Our target is a bacterial phosphoserine phosphatase, with this sequence: MLINVYDFDGTIYPGDSSVDFYLYCRNRYPRVKRDVFGALPLLLALIVRKKDLTREKERFYRYLSFVPDAAAEAERFWSGQIALIKAWYLEQKREDDLIISASPEFLLTPVCRELGVRLIASKVDPKTGRYDGKNCHDEEKVRRMKEAYPEVEIDRFYSDSRADTPLAKLAREAFLVKGNDLSSFPR

We begin from this 68-residue minibinder: LEELVERLSRLTGFGAEVRVVLEAIPSDEEKEAVEDVVNAVEAGDEEAKERSFERFMRLFRRWERAAQ

Backbone model:
């Protein structure tokens, strides 16, 4: 089966939904900001001692433990933010599209439900910020897609990031997105 | 701060969340300690990496205790 596959942040959504959601939560729950400062030691350890990026992401998302119901807040967040989904995507989207993203699954579920498209994303517990499995990034995107959809082939792939080269190499056509401009993905 | 965000983002691959974490730093002393770690990493100086990171951790633990 031949489908189109899209990254989310920077691709069909301007900017970074994880950052926008953090800011949304911080404005409502001030302890969130203080907790995020505690992610800094692990971030520095990453570059000093080459630690696993997934552990750093877990520490960043620990702020969710100070949000009473992060999944409910994600629903409310998208009611105000869904209009930012890029017009070029809305004009070409299909019901069998796949969104594949490193962002938390609970965060992207509301917007992908509203768009009527499929989602593969990082499995992050909205109560704790802990990951079930690896960050859905780079080669892990390929593994997750083949596991979920072993018979699927990529017709067109869209991303704003060279980190997605592994998926781009599997597509019949691959596009690099900069704002609303699409060009050939260098692969 | 903008320069530090760019440098740390490049080194970590962590993404846009770097700015959020750096903006949460409570004082200039901690910011300077972070910059020293980044400098040591960019220089490839293994002794300076460990020295600057340990110094940062002492500052961070002091802050953490005061925040309780």
């Amino acid at each position: 089966m031949l489908i189109n596959v899209y990254d989310f942040d920077g691709t069909i959504y301007p900017g970074d939904s994880s950052v926008d959601f953090y800011l949304y939560c911080r404005n409502r729950y001030p302890r969130v900001k203080r907790d995020v400062f505690g992610a800094l030691p692990l971030l520095l350890a990453l570059i000093v001692r080459k630690k696993d990026l997934t552990r750093e992401k877990e520490r960043f998302y620990r702020y969710l433990s100070f949000v009473p119901d992060a999944a409910a807040e994600a629903e409310r967040f998208w009611s105000g933010q869904i209009a930012l989904i890029k017009a070029w995507y809305l004009e070409q989207k299909r019901e069998d599209d796949l969104i594949i993203s490193a962002s938390p699954e609970f965060l992207l579920t509301p917007v992908c439900r509203e768009l009527g498209v499929r989602l593969i994303a990082s499995k992050v517990d909205p109560k704790t910020g802990r990951y079930d499995g690896k960050n859905c990034h780079d080669e892990e995107k390929v593994r997750r897609m083949k596991e979920a959809y072993p018979e699927v082939e990529i017709d067109r792939f869209y991303s704003d990031s060279r980190a997605d080269t592994p998926l781009a190499k599997l597509a019949r056509e691959a596009f690099l997105v900069k704002g609303n401009d699409l060009s050939s993905f260098p692969r | 701060l903008e320069e530090l965000v760019e440098r740390l983002s490049r080194l970590t691959g962590f993404g846009a969340e770097v700015r959020v974490v750096l903006e949460a730093i409570p004082s200039d002393e901690e910011k300077e300690a972070v910059e020293d770690v980044v400098n040591a990493v960019e220089a490839g100086d293994e002794e300076a990496k460990e020295r600057s990171f340990e110094r940062f951790m002492r500052l961070f633990r002091r802050w953490e205790r005061a925040a309780q």

The site is a largely hydrophobic, helical stretch of the target from F37 to V48, with K57 and F60 nearby, and all four binder helices reach it. Every structure and binding effect we discuss is computed; none is measured in a laboratory.

We start with F53→I, in helix 4, which behaves in the prediction as a severely compromised binder. The phenylalanine lies against target L44, A45, V48 and R49, and with isoleucine no reliable binding arrangement emerges. A shorter, branched side chain probably cannot span that patch.

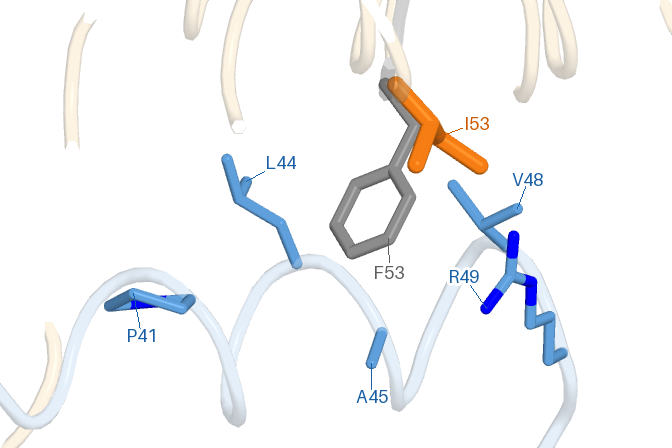
F53→I is overlaid on the earlier pose near target L44, A45 and V48, with the old side chain gray, the new one orange and target residues blue. In every panel, a dashed line is a polar contact in that particular model; the text follows the consensus of the predictions, so the two can differ.

The F60→N candidate, also in helix 4, is predicted to perform worse than the starting design. The ring covers target F37, G38 and P41, whereas the small, polar asparagine only grazes P41.

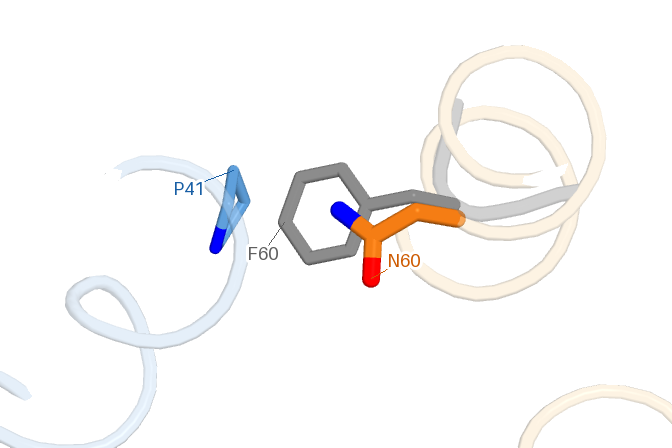
F60→N beside target P41, with the old binder overlaid on the new pose.

The computed effect of F60→Q is roughly neutral. Glutamine is polar too, but it reaches target F37 and P41, so its extra length may preserve enough packing. We keep phenylalanine.

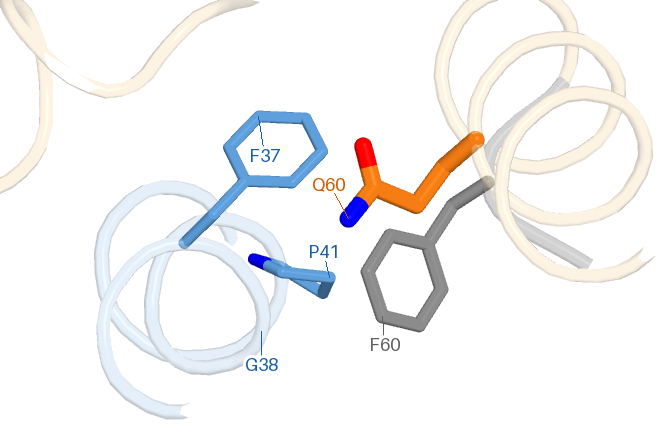
F60→Q with target F37, G38 and P41.

E50→D, in the same helix, is a predicted gain for binding, and we carry it forward. The shorter acid gives up a salt bridge to target R49 and finds no lasting partner, which hardly explains a gain. The benefit may lie in shifts elsewhere: binder K49 now meets target V48, and binder L8 trades target L43 for I47.

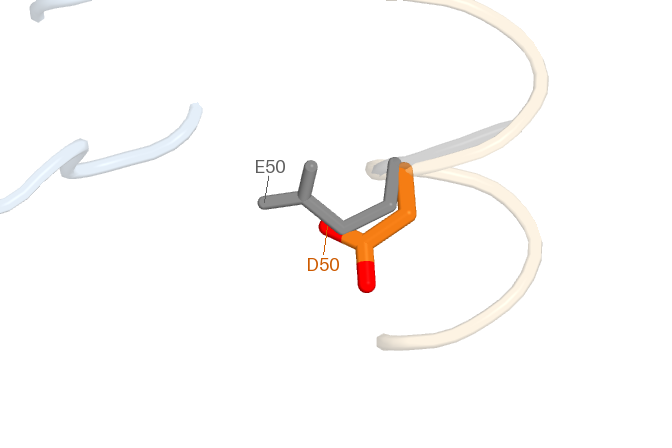
E50→D, with the old binder overlaid on the new pose.

P26→K, in the loop after helix 2, is modelled as an improved binder and is also adopted. Proline rests on target F37, while lysine holds no consistent contact. Binder L8 picks up target L44, but the contacts offer no clear cause.

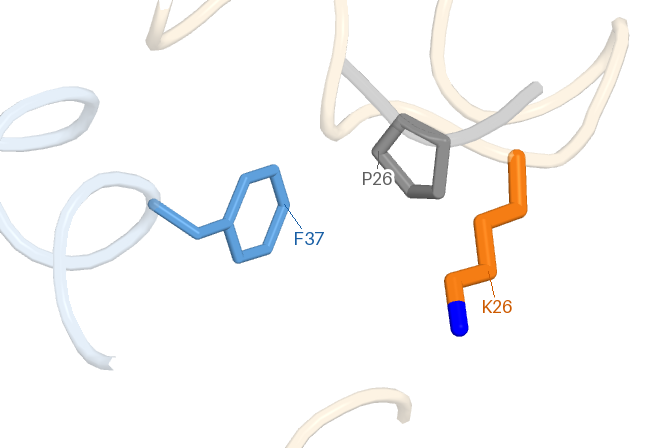
P26→K near target F37.

F14→L, in the loop after helix 1, is expected to perform on par with the best design so far. Phenylalanine contacts target V19 and L43; leucine merely brushes L43. New packing between binder V21 and target A39 may compensate. Phenylalanine stays.

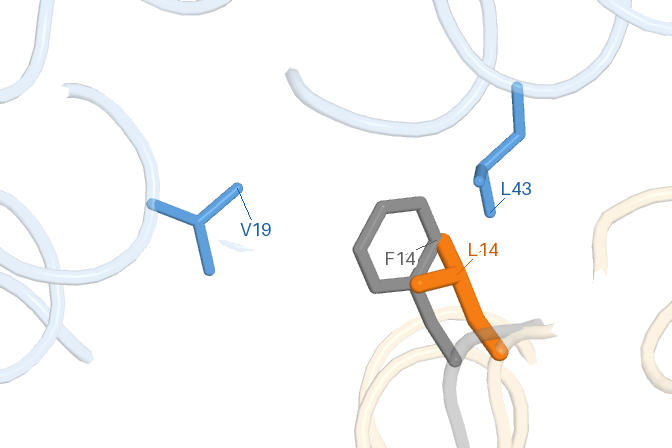
F14→L with target V19 and L43.

The predicted effect of L8→V, in helix 1, is a large reduction in binding. Leucine reaches target L44 and I47, while valine settles on L43, and binder I25 and K49 lose target F37 and V48, respectively. Shortening this side chain seems to disturb packing well beyond its own helix.

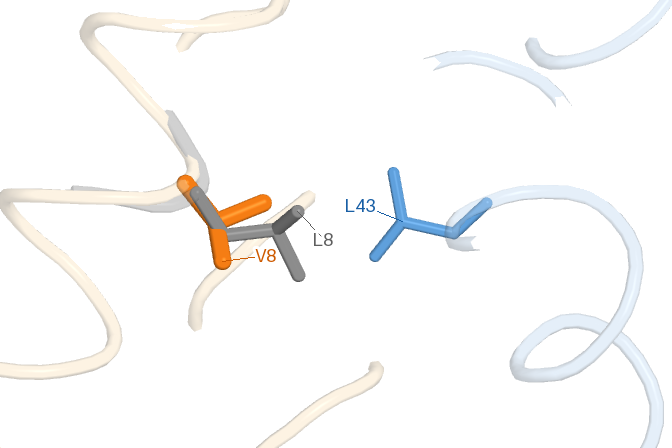
L8→V beside target L43, with the old binder overlaid on the new pose.

V38→A/M57→F/E64→R is a heavy computed loss for binding. Beforehand, V38 in helix 3 skims target I47, while in helix 4, M57 sits on target P41 and E64 forms salt bridges with target R59 and R62. Afterwards the binder cannot be placed reliably. Charge repulsion or crowding is plausible, but we cannot single out one replacement.

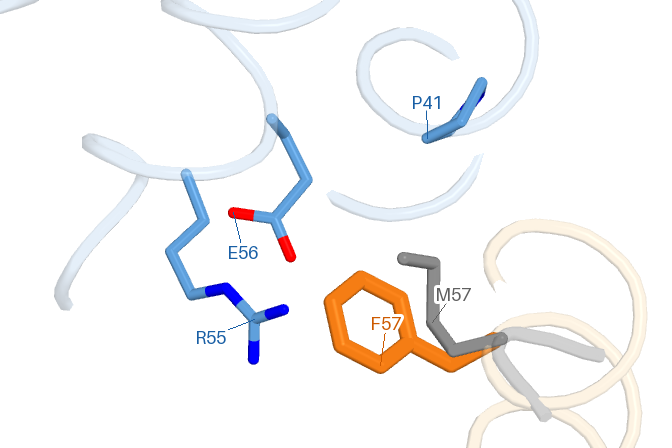
M57→F, overlaid on the earlier pose, with target P41, R55 and E56.

V20→M, in helix 2, behaves in the prediction as an improved binder. Valine scarcely reaches target V36, whereas methionine lies against both V36 and R26. Its long, flexible side chain probably fills space that valine leaves open. This becomes the best design so far.

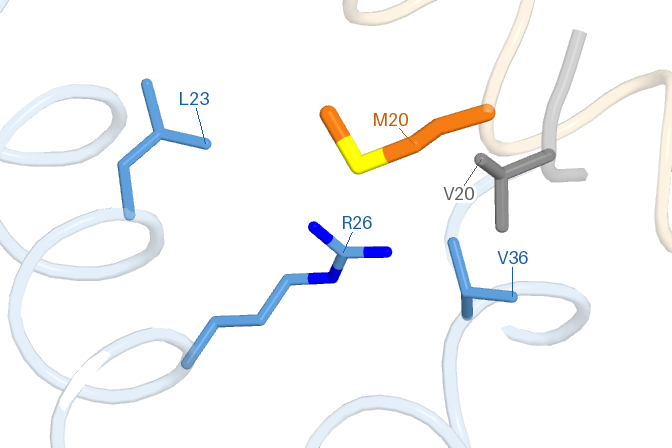
V20→M with target L23, R26 and V36.

The K26→P/E30→L/F60→Y candidate is predicted to perform better than the best design so far, and we keep all three replacements. The restored proline regains target F37. Leucine, in helix 3, meets that same ring as glutamate did, but with a nonpolar side chain. Tyrosine retains target F37 and P41 and exchanges R59 for G38. Together they may enclose target F37 better, though their shares are unknown, and lysine was preferred at position 26 when changed alone.

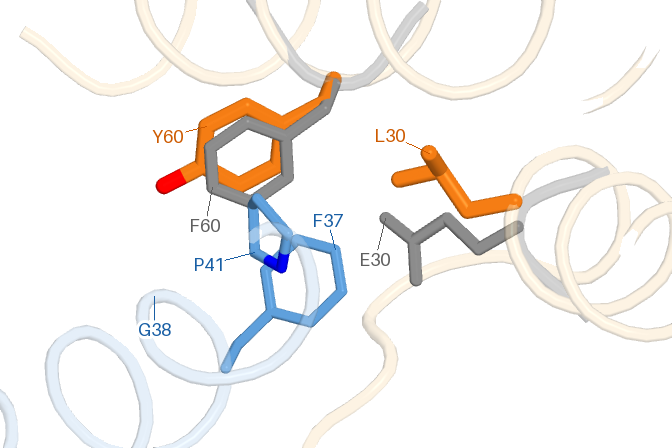
F60→Y and E30→L with target F37, G38 and P41, the old binder overlaid on the new pose.

The modelled effect of F53→Y is about neutral. Tyrosine keeps the packing on target L44, A45 and V48 and adds a hydrogen bond to the backbone of P41. That bond may only repay the cost of taking the hydroxyl out of water. We stay with phenylalanine.

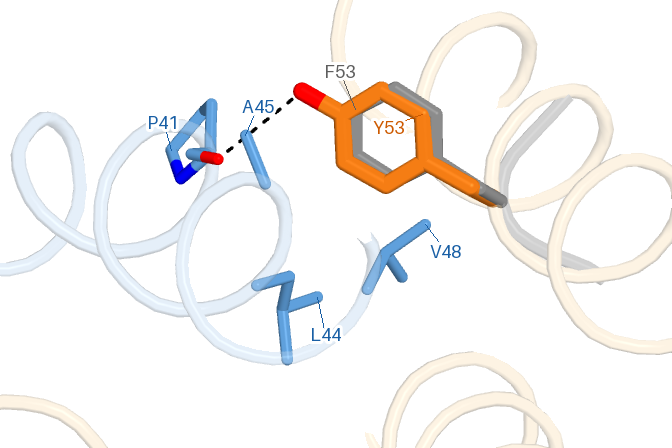
F53→Y with target P41, L44, A45 and V48.

A24→V/P26→M/W63→Y is a large predicted loss for binding. At the end of helix 2, valine keeps target F37 but swaps V36 for K33. Methionine leaves target F37 and hardly meets K33, and in helix 4, tyrosine keeps target F37 but loses R34. The fit around that ring may suffer, though no single replacement can be blamed.

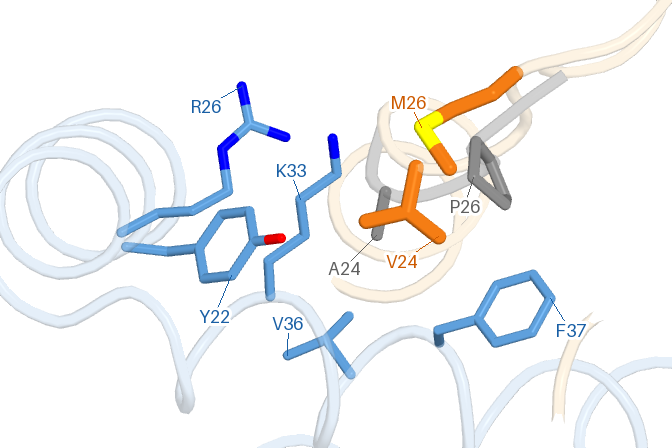
A24→V and P26→M near target K33, V36 and F37.

F14→Y is modelled as a compromised binder. In the best design so far, this phenylalanine nestles among target L43, L53, K57 and F60. Tyrosine instead contacts target V19 and hydrogen-bonds to D16, and binder E17 loses its salt bridge to target K57. The hydroxyl appears to draw the ring toward a polar partner.

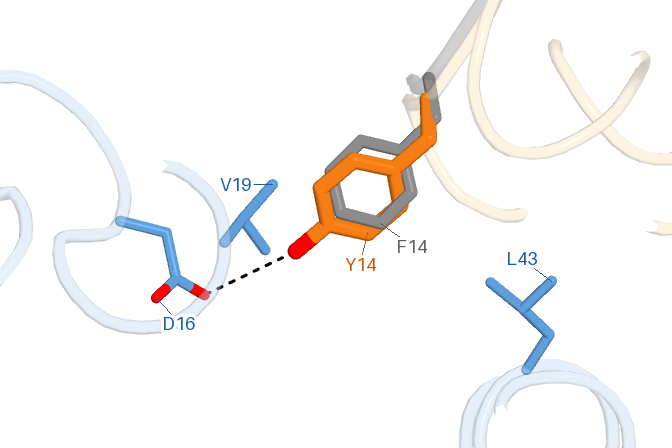
F14→Y with target D16, V19 and L43, the old binder overlaid on the new pose.

F14→W is expected to perform far worse than the best design so far. Tryptophan keeps much of phenylalanine's packing and hydrogen-bonds to the backbone of target L53. However, binder E17 again loses its salt bridge, and binder E23 its hydrogen bond to target Y22. Perhaps the larger ring unsettles helix 2.

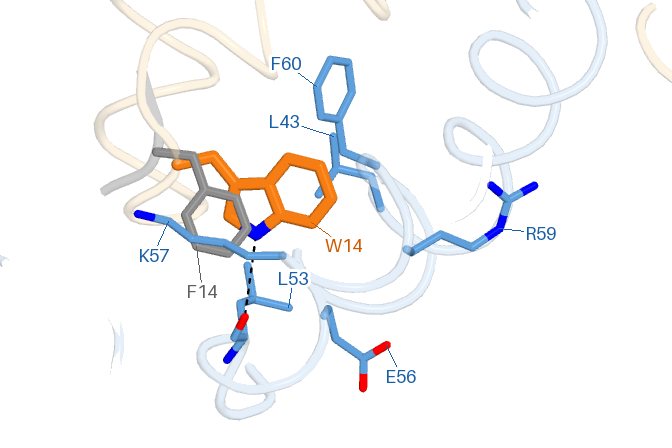
F14→W among target L43, L53, E56, K57 and F60.

The computed effect of A16→E, in helix 2, is a large reduction in binding. Alanine sits at the fringe of target D16, S18, V19 and Y61. Glutamate finds no stable partner, and binder F14 comes away from target K57 and F60. Added bulk and a negative charge near target D16 are plausible causes.

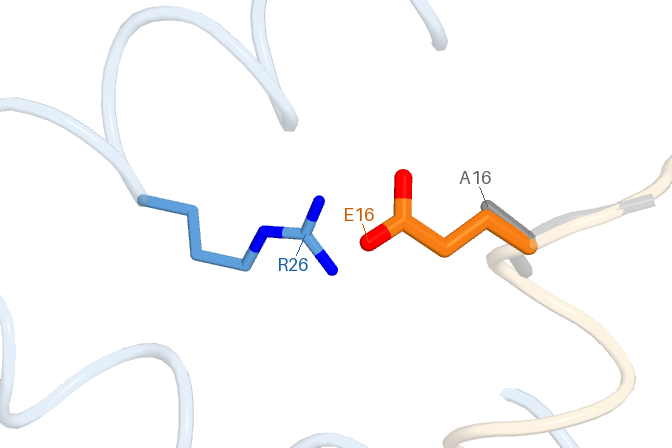
A16→E with target R26, the old binder overlaid on the new pose.

T12→I, in helix 1, is a predicted loss for binding. Isoleucine keeps threonine's contacts with target L43 and L53 and adds I47, but binder F14 loses target L43. The extra packing may come at its neighbour's expense.

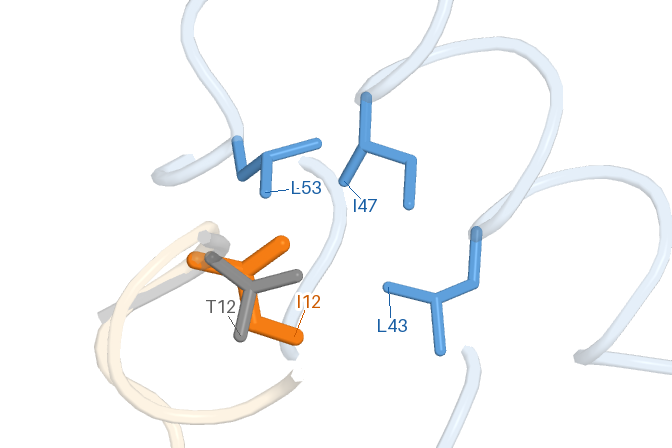
T12→I with target L43, I47 and L53.

V21→A, in helix 2, behaves in the prediction as a severely compromised binder. Valine fits among target V36, A39, L40 and F60, while alanine only grazes V36 and F37. The binder shifts, and its F14 loses target K57 and F60, suggesting that valine helps seat the whole interface.

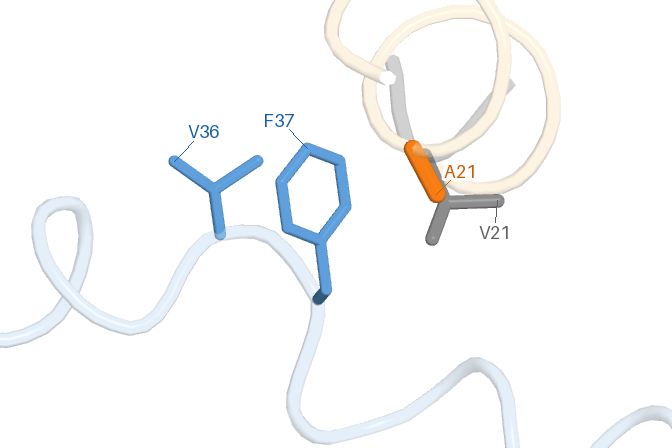
V21→A with target V36 and F37, the old binder overlaid on the new pose.

The best design overall carries V20→M/E30→L/E50→D/F60→Y, with proline back at position 26, and is predicted to bind far better than the start. Here is its sequence: LEELVERLSRLTGFGAEVRMVLEAIPSDELKEAVEDVVNAVEAGDEEAKDRSFERFMRLYRRWERAAQ

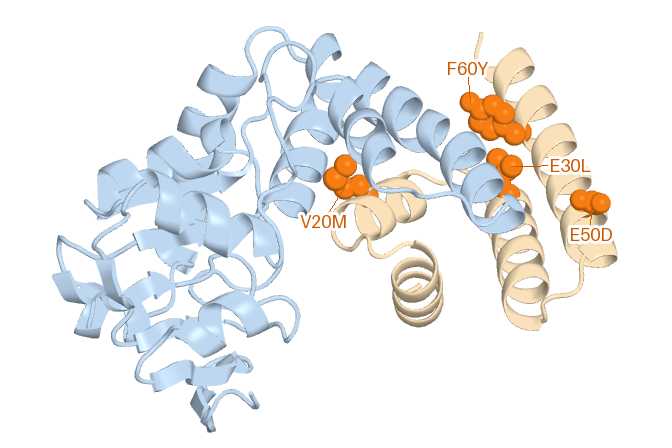
The final complex, with the target pale blue, the binder pale orange and side chains that differ from the start as orange spheres.

So what does this target want? The predictions favor broad hydrophobic coverage by side chains of well-matched size. On the binder, that means leucine at 8, valine at 21 and an aromatic ring at 53, against target L44, A45 and V48. They favor methionine's reach at 20, and the combination of P26, L30 and Y60 around target F37, alongside A24 and W63. At 14 they favor phenylalanine, with leucine tolerated in an earlier design, and at 50, aspartate over glutamate. In the final model, binder E17 and E23 complete the interface with salt bridges to target K57 and R26, respectively.

The predictions disfavor shortening binder positions 8 and 21, as well as isoleucine at 12 or 53, asparagine at 60, glutamate at 16, and tyrosine or tryptophan at 14. They also suggest judging any new contact or hydrogen bond by what its neighbours give up to make room for it.